The target was a YetF C-terminal domain-containing protein from Paenibacillus, possibly a single domain of it, with the sequence: MPAQIKYASLPLPLIMNGKVMDKNLEQISQTRFWLKNQIQFRGLKHFKEINLCTLDHKGRMYIVTGE

The starting binder was a 117-residue nanobody: DVQLVESGGGVVQPGGSLRLSCVASGYAVTDRLNGWYRQAPGKEREKVAHIFGGGGTDYADSAKGRFTISRDESKNTVYLQMNSLRPEDTAAYYCRAFDFDRVTAYWGQGTLVTVSS

This is the structural model for those sequences.
């Protein structure tokens, strides 16, 4: 039986290196206000603290903070 | 190969209810971000509600407390229950699917909702 490696869908980046990916937010019809609320719910205050923030098709948000 | 077919629109009086349906084919509704959008005459198309593959939902402020997005995976169908309808809800309503892999949105043809006394 041939084994087939299946790759997970790449999540959509919303913040990279502290900068908001506005075009990606538009694709999911969300705003910077929504994004600010999302990070504040997780105890973060500013986009600049965040090295990477992604959202996948299941609605899971992954955040890597800077320093 | 992706198709989205809306139904359930119509004319209702203020305070009435409608349930919109969107039958999806070419993908499973759990694999994409599904949503309802609307466009009133002379206005930009706006998000009404989203449902993620994991079941999480998100609503525009104008819809909160009155509209509910849901789905039936066995029928591959997404719903929008609209209660307490107002004249300002009059619009063409569109089903949307966003494919994260292709970074592409797919749209239905729309169904018209008219709320008038």
């Amino acid at each position: 039986m041939p084994a087939q490696i299946k790759y997970a869908s790449l999540p959509l980046p919303l913040i990279m290196n502290g900068k908001v990916m506005d075009k990606n937010l538009e694709q999911i019809s969300q705003t910077r206000f929504w994004l600010k609320n999302q990070i504040q719910f997780r105890g973060l205050k500013h986009f600049k603290e965040i090295n990477l923030c992604t959202l996948d098709h299941k609605g899971r948000m992954y955040i890597v903070t800077g320093e | 190969d992706v198709q989205l077919v809306e139904s359930g629109g119509g004319v209702v009086q203020p305070g009435g209810s409608l349930r919109l349906s969107c039958v999806a084919s070419g993908y499973a509704v759990t694999d994409r971000l599904n949503g309802w959008y609307r466009q009133a005459p002379g206005k930009e198309r706006e998000k009404v509600a989203h449902i993620f593959g994991g079941g999480g939902t998100d609503y525009a402020d104008s819809a909160k407390g009155r509209f509910t997005i849901s789905r039936d995976e066995s029928k591959n169908t997404v719903y929008l229950q609209m209660n307490s309808l107002r004249p300002e809800d009059t619009a063409a309503y569109y089903c949307r699917a966003f494919d994260f892999d292709r970074v592409t949105a797919y749209w239905g043809q729309g169904t018209l909702v008219t709320v008038s006394s």

The site combined helical target residues (Asn24, Gln27, Ile28, Trp34), strand residues (Leu12, Leu55, Asp56, Gly59) and loop residues (Tyr7 to Leu10, Ser29, Gln30, His57, Lys58). Numbering is sequential along each chain and follows no antibody scheme. All structures and binding effects described here were predicted by computation, and none was measured. Each mutant was compared with the reference, the best design up to that point.

The first mutant carried tryptophan in place of Phe100, a CDR3 residue that lay against target Leu12, Asp56 and His57. The result was a predicted loss. No reliable binding pose emerged, so the contacts offered no explanation.

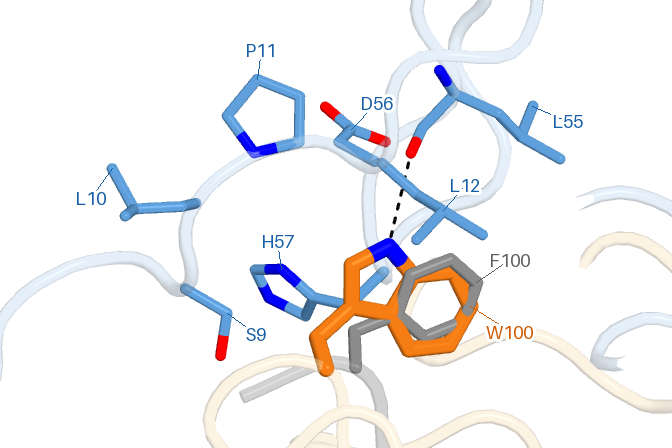
Tryptophan in place of Phe100 near target Leu12, Asp56 and His57, with the old side chain gray, the new one orange and target residues blue. In every panel, a dashed line is a polar contact in that particular model; the description keeps to bonds found in a majority of the models.

The next combined proline in place of Gly53 with arginine in place of both Gly54 and Phe100. The CDR2 glycines had formed backbone-to-backbone hydrogen bonds with target His57 and Lys58, beside the phenylalanine's patch. This mutant came out far behind in the prediction and could not be placed with confidence. Proline lacks an amide hydrogen and restricts the backbone, which may have disturbed the pairing, but no mutation was isolated.

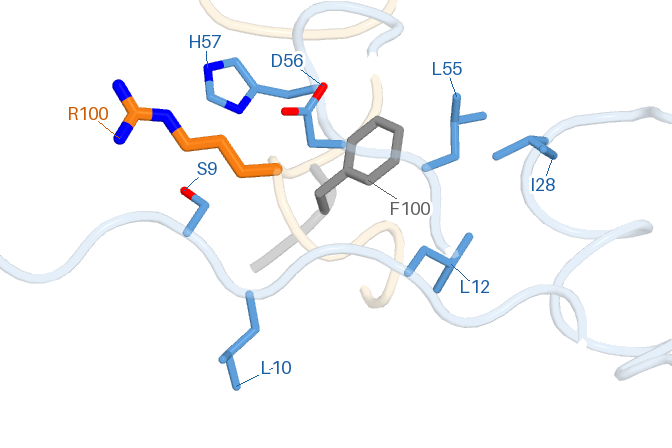
Arginine in place of Phe100, laid onto the earlier design's pose, near target Leu12, Asp56 and His57.

Glutamine was then put in place of Val103, a CDR3 residue that only grazed target Gln27. It was predicted to boost binding, and the mutant became the reference. Gln103 hydrogen-bonded to target Gln27 and rested against Leu12, suggesting that a longer side chain with a polar tip reached partners that valine could not.

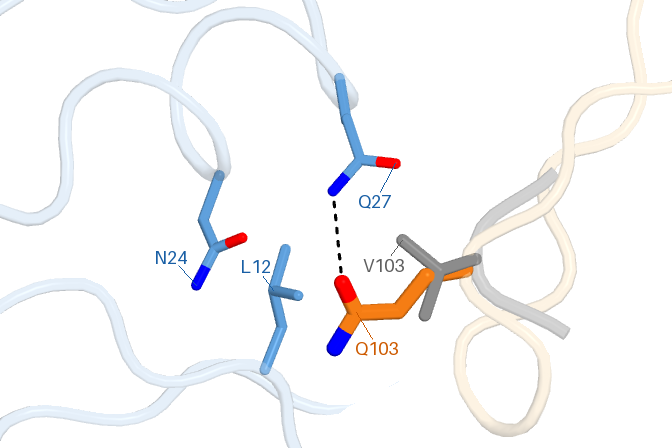
Glutamine in place of Val103, with target Leu12, Asn24 and Gln27.

In CDR1, asparagine was tried in place of Arg32, which made marginal contact with target His57. The mutant was expected to be a weaker binder. Asn32 merely brushed target Lys6 and His57, and the bond from binder Gln103 to target Gln27 disappeared, a possible indirect cause.

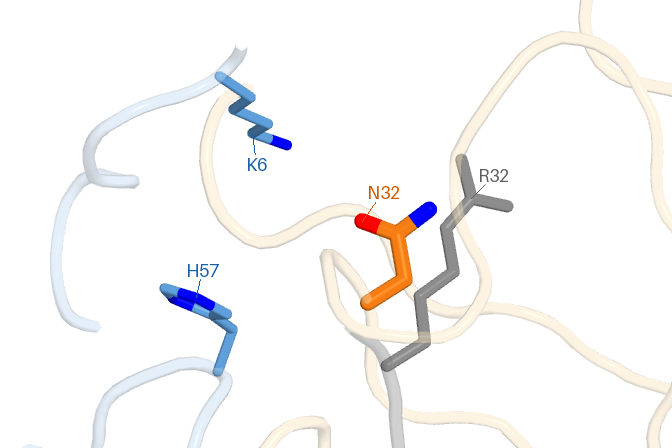
Asparagine in place of Arg32, with target Lys6 and His57.

Tryptophan in place of Phe100 was tested again, now alongside Gln103, with the old ring still contacting target Leu12, Asp56 and His57. By the model, this mutant was less likely to bind than the reference. It yielded no dependable pose from which to infer a reason.

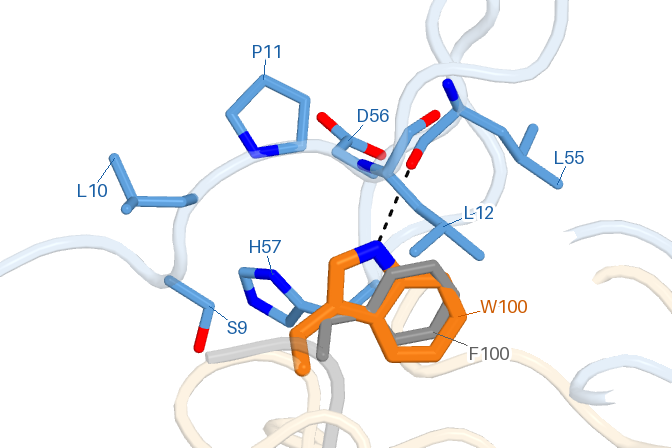
Tryptophan in place of Phe100, with target Ser9 to Leu12 and Leu55 to His57.

Isoleucine in place of Phe52 removed a CDR2 ring that covered target Leu55, His57, Lys58 and Gly59. This gave a predicted gain and was carried forward. Ile52 retained all but Leu55, while hydrogen bonds appeared from the backbones of binder Thr30 and Gln103 to target Lys58 and Gln27, respectively. The side-chain bonds from binder Asp58 to target Gln30 and from Gln103 to target Gln27 were lost, as was the packing of binder His50 against target Ile28. The smaller residue may have let the whole interface settle differently.

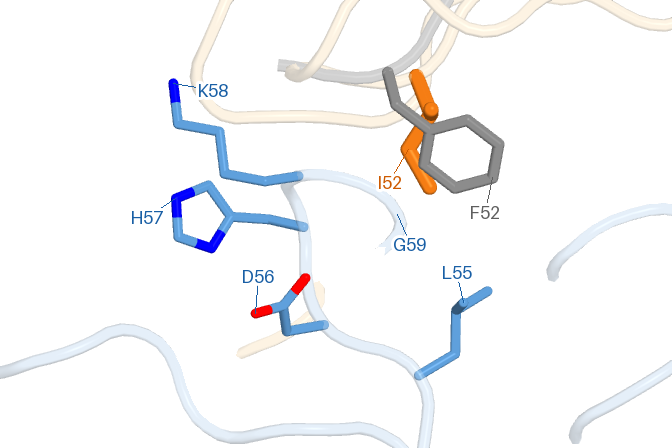
Isoleucine in place of Phe52, with target Leu55 to Gly59.

Lysine in place of Arg96 altered a CDR3 residue that hydrogen-bonded to both the backbone and side chain of target Gln27. The mutation was predicted to diminish binding. Lys96 kept only the backbone bond, and binder Gln103 lost its own bond to that glutamine, although Phe100 gained contact with target Leu55. Arginine's broad guanidinium group probably bridged acceptors that lysine's amine could not span.

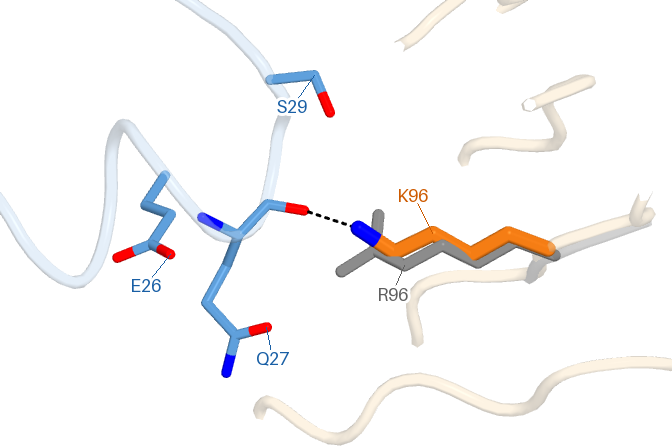
Lysine in place of Arg96, with target Glu26, Gln27 and Ser29.

A triple mutant carried phenylalanine in place of Arg32, tryptophan in place of Phe100 and asparagine in place of Asp101. Arg32 had no stable partner, Phe100 touched target Leu12, Ile28, Asp56 and His57, and Asp101 bonded to target Ser9 and the Leu10 backbone. The combination came out ahead in the prediction and became the reference.

All three new residues packed against target Tyr7, which also formed hydrogen bonds with the backbones of Trp100 and Asn101. Trp100 kept the old ring's partners and added target Ser9 and Leu55, while Asn101 bonded to the target backbone at Ala8 and Leu10. Binder Asp31 and Asp99 also engaged the tyrosine, though Thr30 lost target Lys58 and Phe98 lost target Leu12. Enclosing Tyr7 plausibly drove the gain. Since tryptophan alone had fallen behind in earlier backgrounds, credit could go only to the combination.

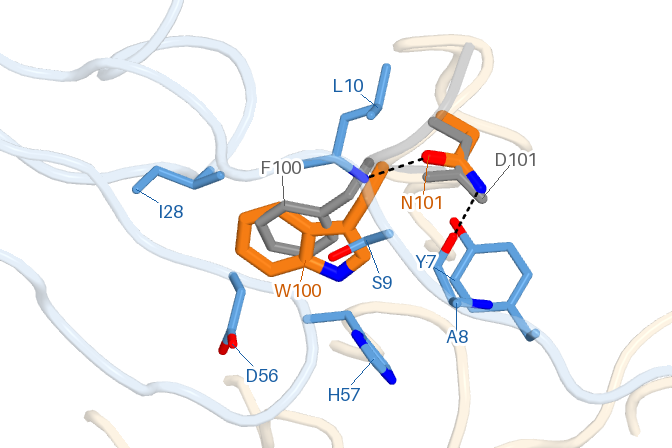
Tryptophan in place of Phe100 and asparagine in place of Asp101, with target Tyr7 to Leu10, Ile28, Asp56 and His57.

Phenylalanine was next put in place of Leu33, the CDR1 residue resting on target Ile28. A large predicted loss followed, with no trustworthy pose. The rigid ring may have fitted poorly in a space suited to leucine's shape.

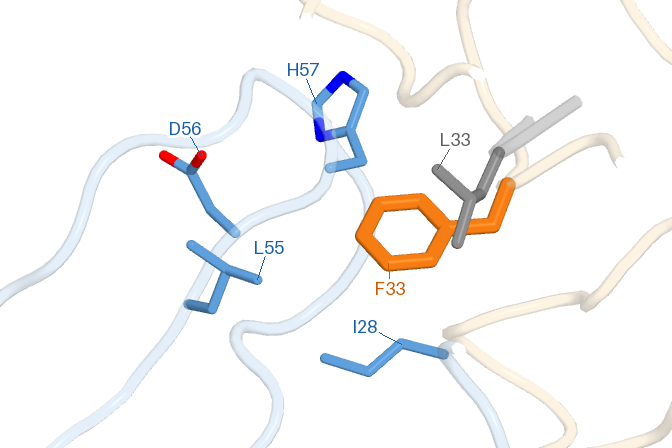
Phenylalanine in place of Leu33, with target Ile28 and Leu55 to His57.

Another mutant combined serine in place of Asp58, leucine in place of Phe98 and phenylalanine in place of Trp100. Asp58 skimmed target Gln30 and Trp34, Phe98 lay on target Gln27 and Ile28, and Trp100 spanned the site from Tyr7 to His57. It was expected to be a much weaker binder, and its placement was uncertain. Shrinking both CDR3 aromatics may have removed central packing, although the individual effects were not separated.

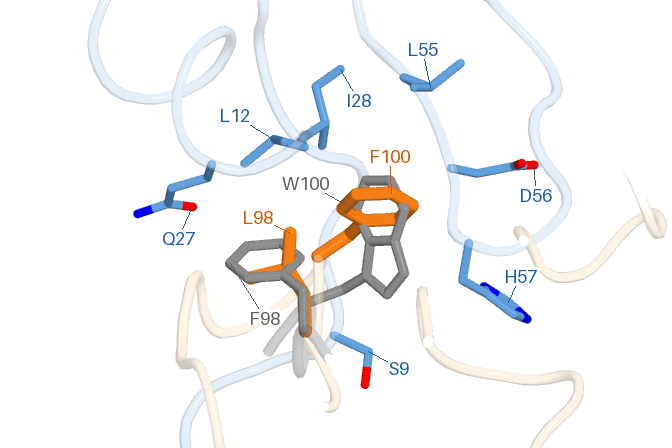
Phenylalanine in place of Trp100 and leucine in place of Phe98, with target Leu12, Gln27, Ile28 and His57.

Phenylalanine in place of the broadly packed Trp100 was also combined with tyrosine in place of Ile52 and glutamate in place of the peripheral Asp58. Ile52 had contacted target Leu55, Lys58 and Gly59. This mutant fell far behind in the prediction. Tyr52 kept those partners and Glu58 bonded to target Gln30, but Phe100 reached only target Leu12, Asp56 and His57. Binder His50 also lost its hold on target Gln30, and Gly54 its bond to target Lys58. Both the smaller ring and a disturbed CDR2 could have contributed.

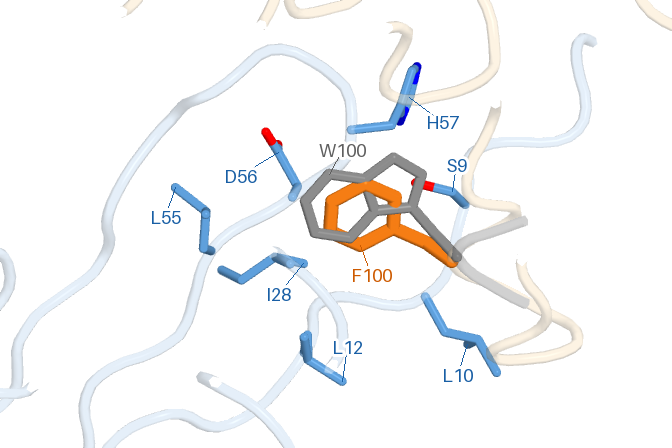
Phenylalanine in place of Trp100, with target Ser9, Leu12, Ile28 and Leu55 to His57.

Glutamate in place of Asp58, which lightly touched target Gln30 and Trp34, was then examined alone. It was predicted to diminish binding. Glu58 made the same faint contacts, leaving the loss unexplained.

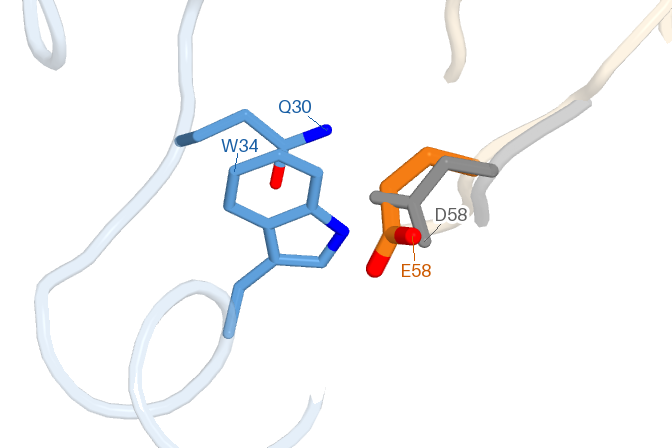
Glutamate in place of Asp58, with target Gln30 and Trp34.

Isoleucine in place of Leu33 changed the branching of the side chain lying against target Ile28. The model made this mutant much less likely to bind and gave no reliable pose. Taken with the phenylalanine result, this suggested that the position needed leucine's shape as well as its hydrophobicity.

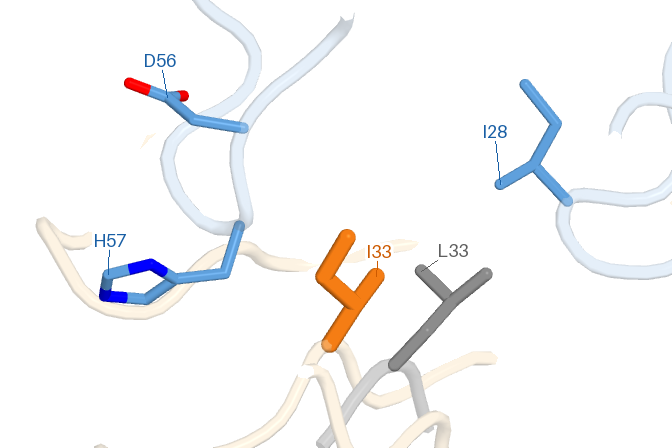
Isoleucine in place of Leu33, with target Ile28, Asp56 and His57.

The same mutation was joined by glutamate in place of Asp31 and arginine in place of Gly53. Leu33, Asp31 and Gly53 had engaged target Ile28, Tyr7 and the His57 backbone, respectively. The predicted loss was large, and no convincing pose was found. Ile33 could have sufficed to cause it, so little could be inferred about the other mutations.

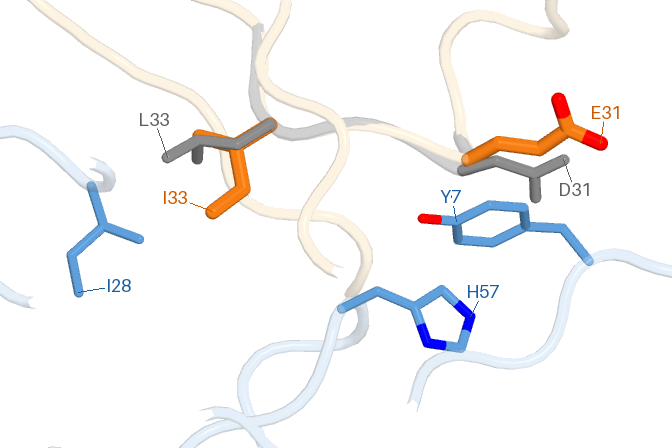
Isoleucine in place of Leu33 and glutamate in place of Asp31, laid onto the earlier design's pose, with target Tyr7, Ile28 and His57.

Glutamine in place of Thr30 lengthened a CDR1 residue that just reached target His57. Predicted binding was essentially unchanged, and the reference was retained. The new side chain found no lasting partner, consistent with a position at the edge of the interface.

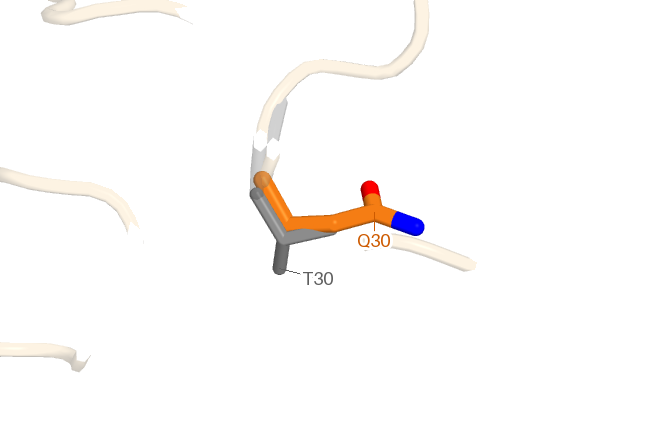
Glutamine in place of Thr30, with no target residue close enough to be drawn.

Isoleucine in place of Phe32 exchanged the ring lying against target Tyr7 for a branched aliphatic group. The mutant was expected to be a far weaker binder. Without a dependable pose, lost aromatic packing remained a plausible but unconfirmed cause.

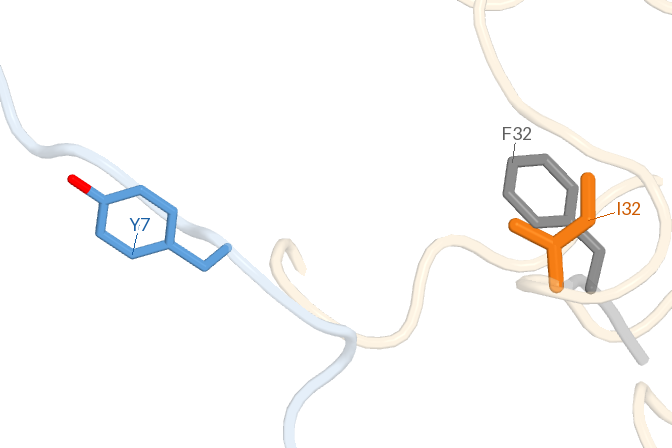
Isoleucine in place of Phe32, with target Tyr7.

The best design overall carried Phe32, Ile52, Trp100, Asn101 and Gln103. It came out far ahead of the starting nanobody in the prediction, with an interface modelled at moderate confidence. Its sequence was: DVQLVESGGGVVQPGGSLRLSCVASGYAVTDFLNGWYRQAPGKEREKVAHIIGGGGTDYADSAKGRFTISRDESKNTVYLQMNSLRPEDTAAYYCRAFDWNRQTAYWGQGTLVTVSS

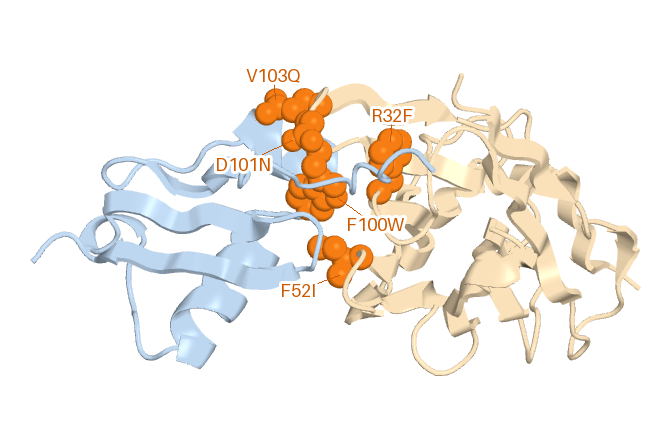
The whole final complex, with the target pale blue, the binder pale orange and side chains that differ from the start shown as orange spheres.

The predictions favored a binder that surrounded target Tyr7, with an aromatic ring at position 32 and Trp100 and Asn101 as a set, the tryptophan also reaching target Leu12, Ile28 and Leu55. Against target Gln27 and Ile28, they favored leucine at 33, arginine at 96 and glutamine at 103, alongside the retained Phe98. In CDR2, they preferred isoleucine to phenylalanine at 52, next to glycines 53 and 54, which paired with the target backbone. They disfavored reshaping Leu33, replacing Phe32 with isoleucine or Arg96 with lysine, lengthening Asp58, and introducing Trp100 alone, as well as combinations that replaced the CDR2 glycines or shrank the CDR3 aromatics.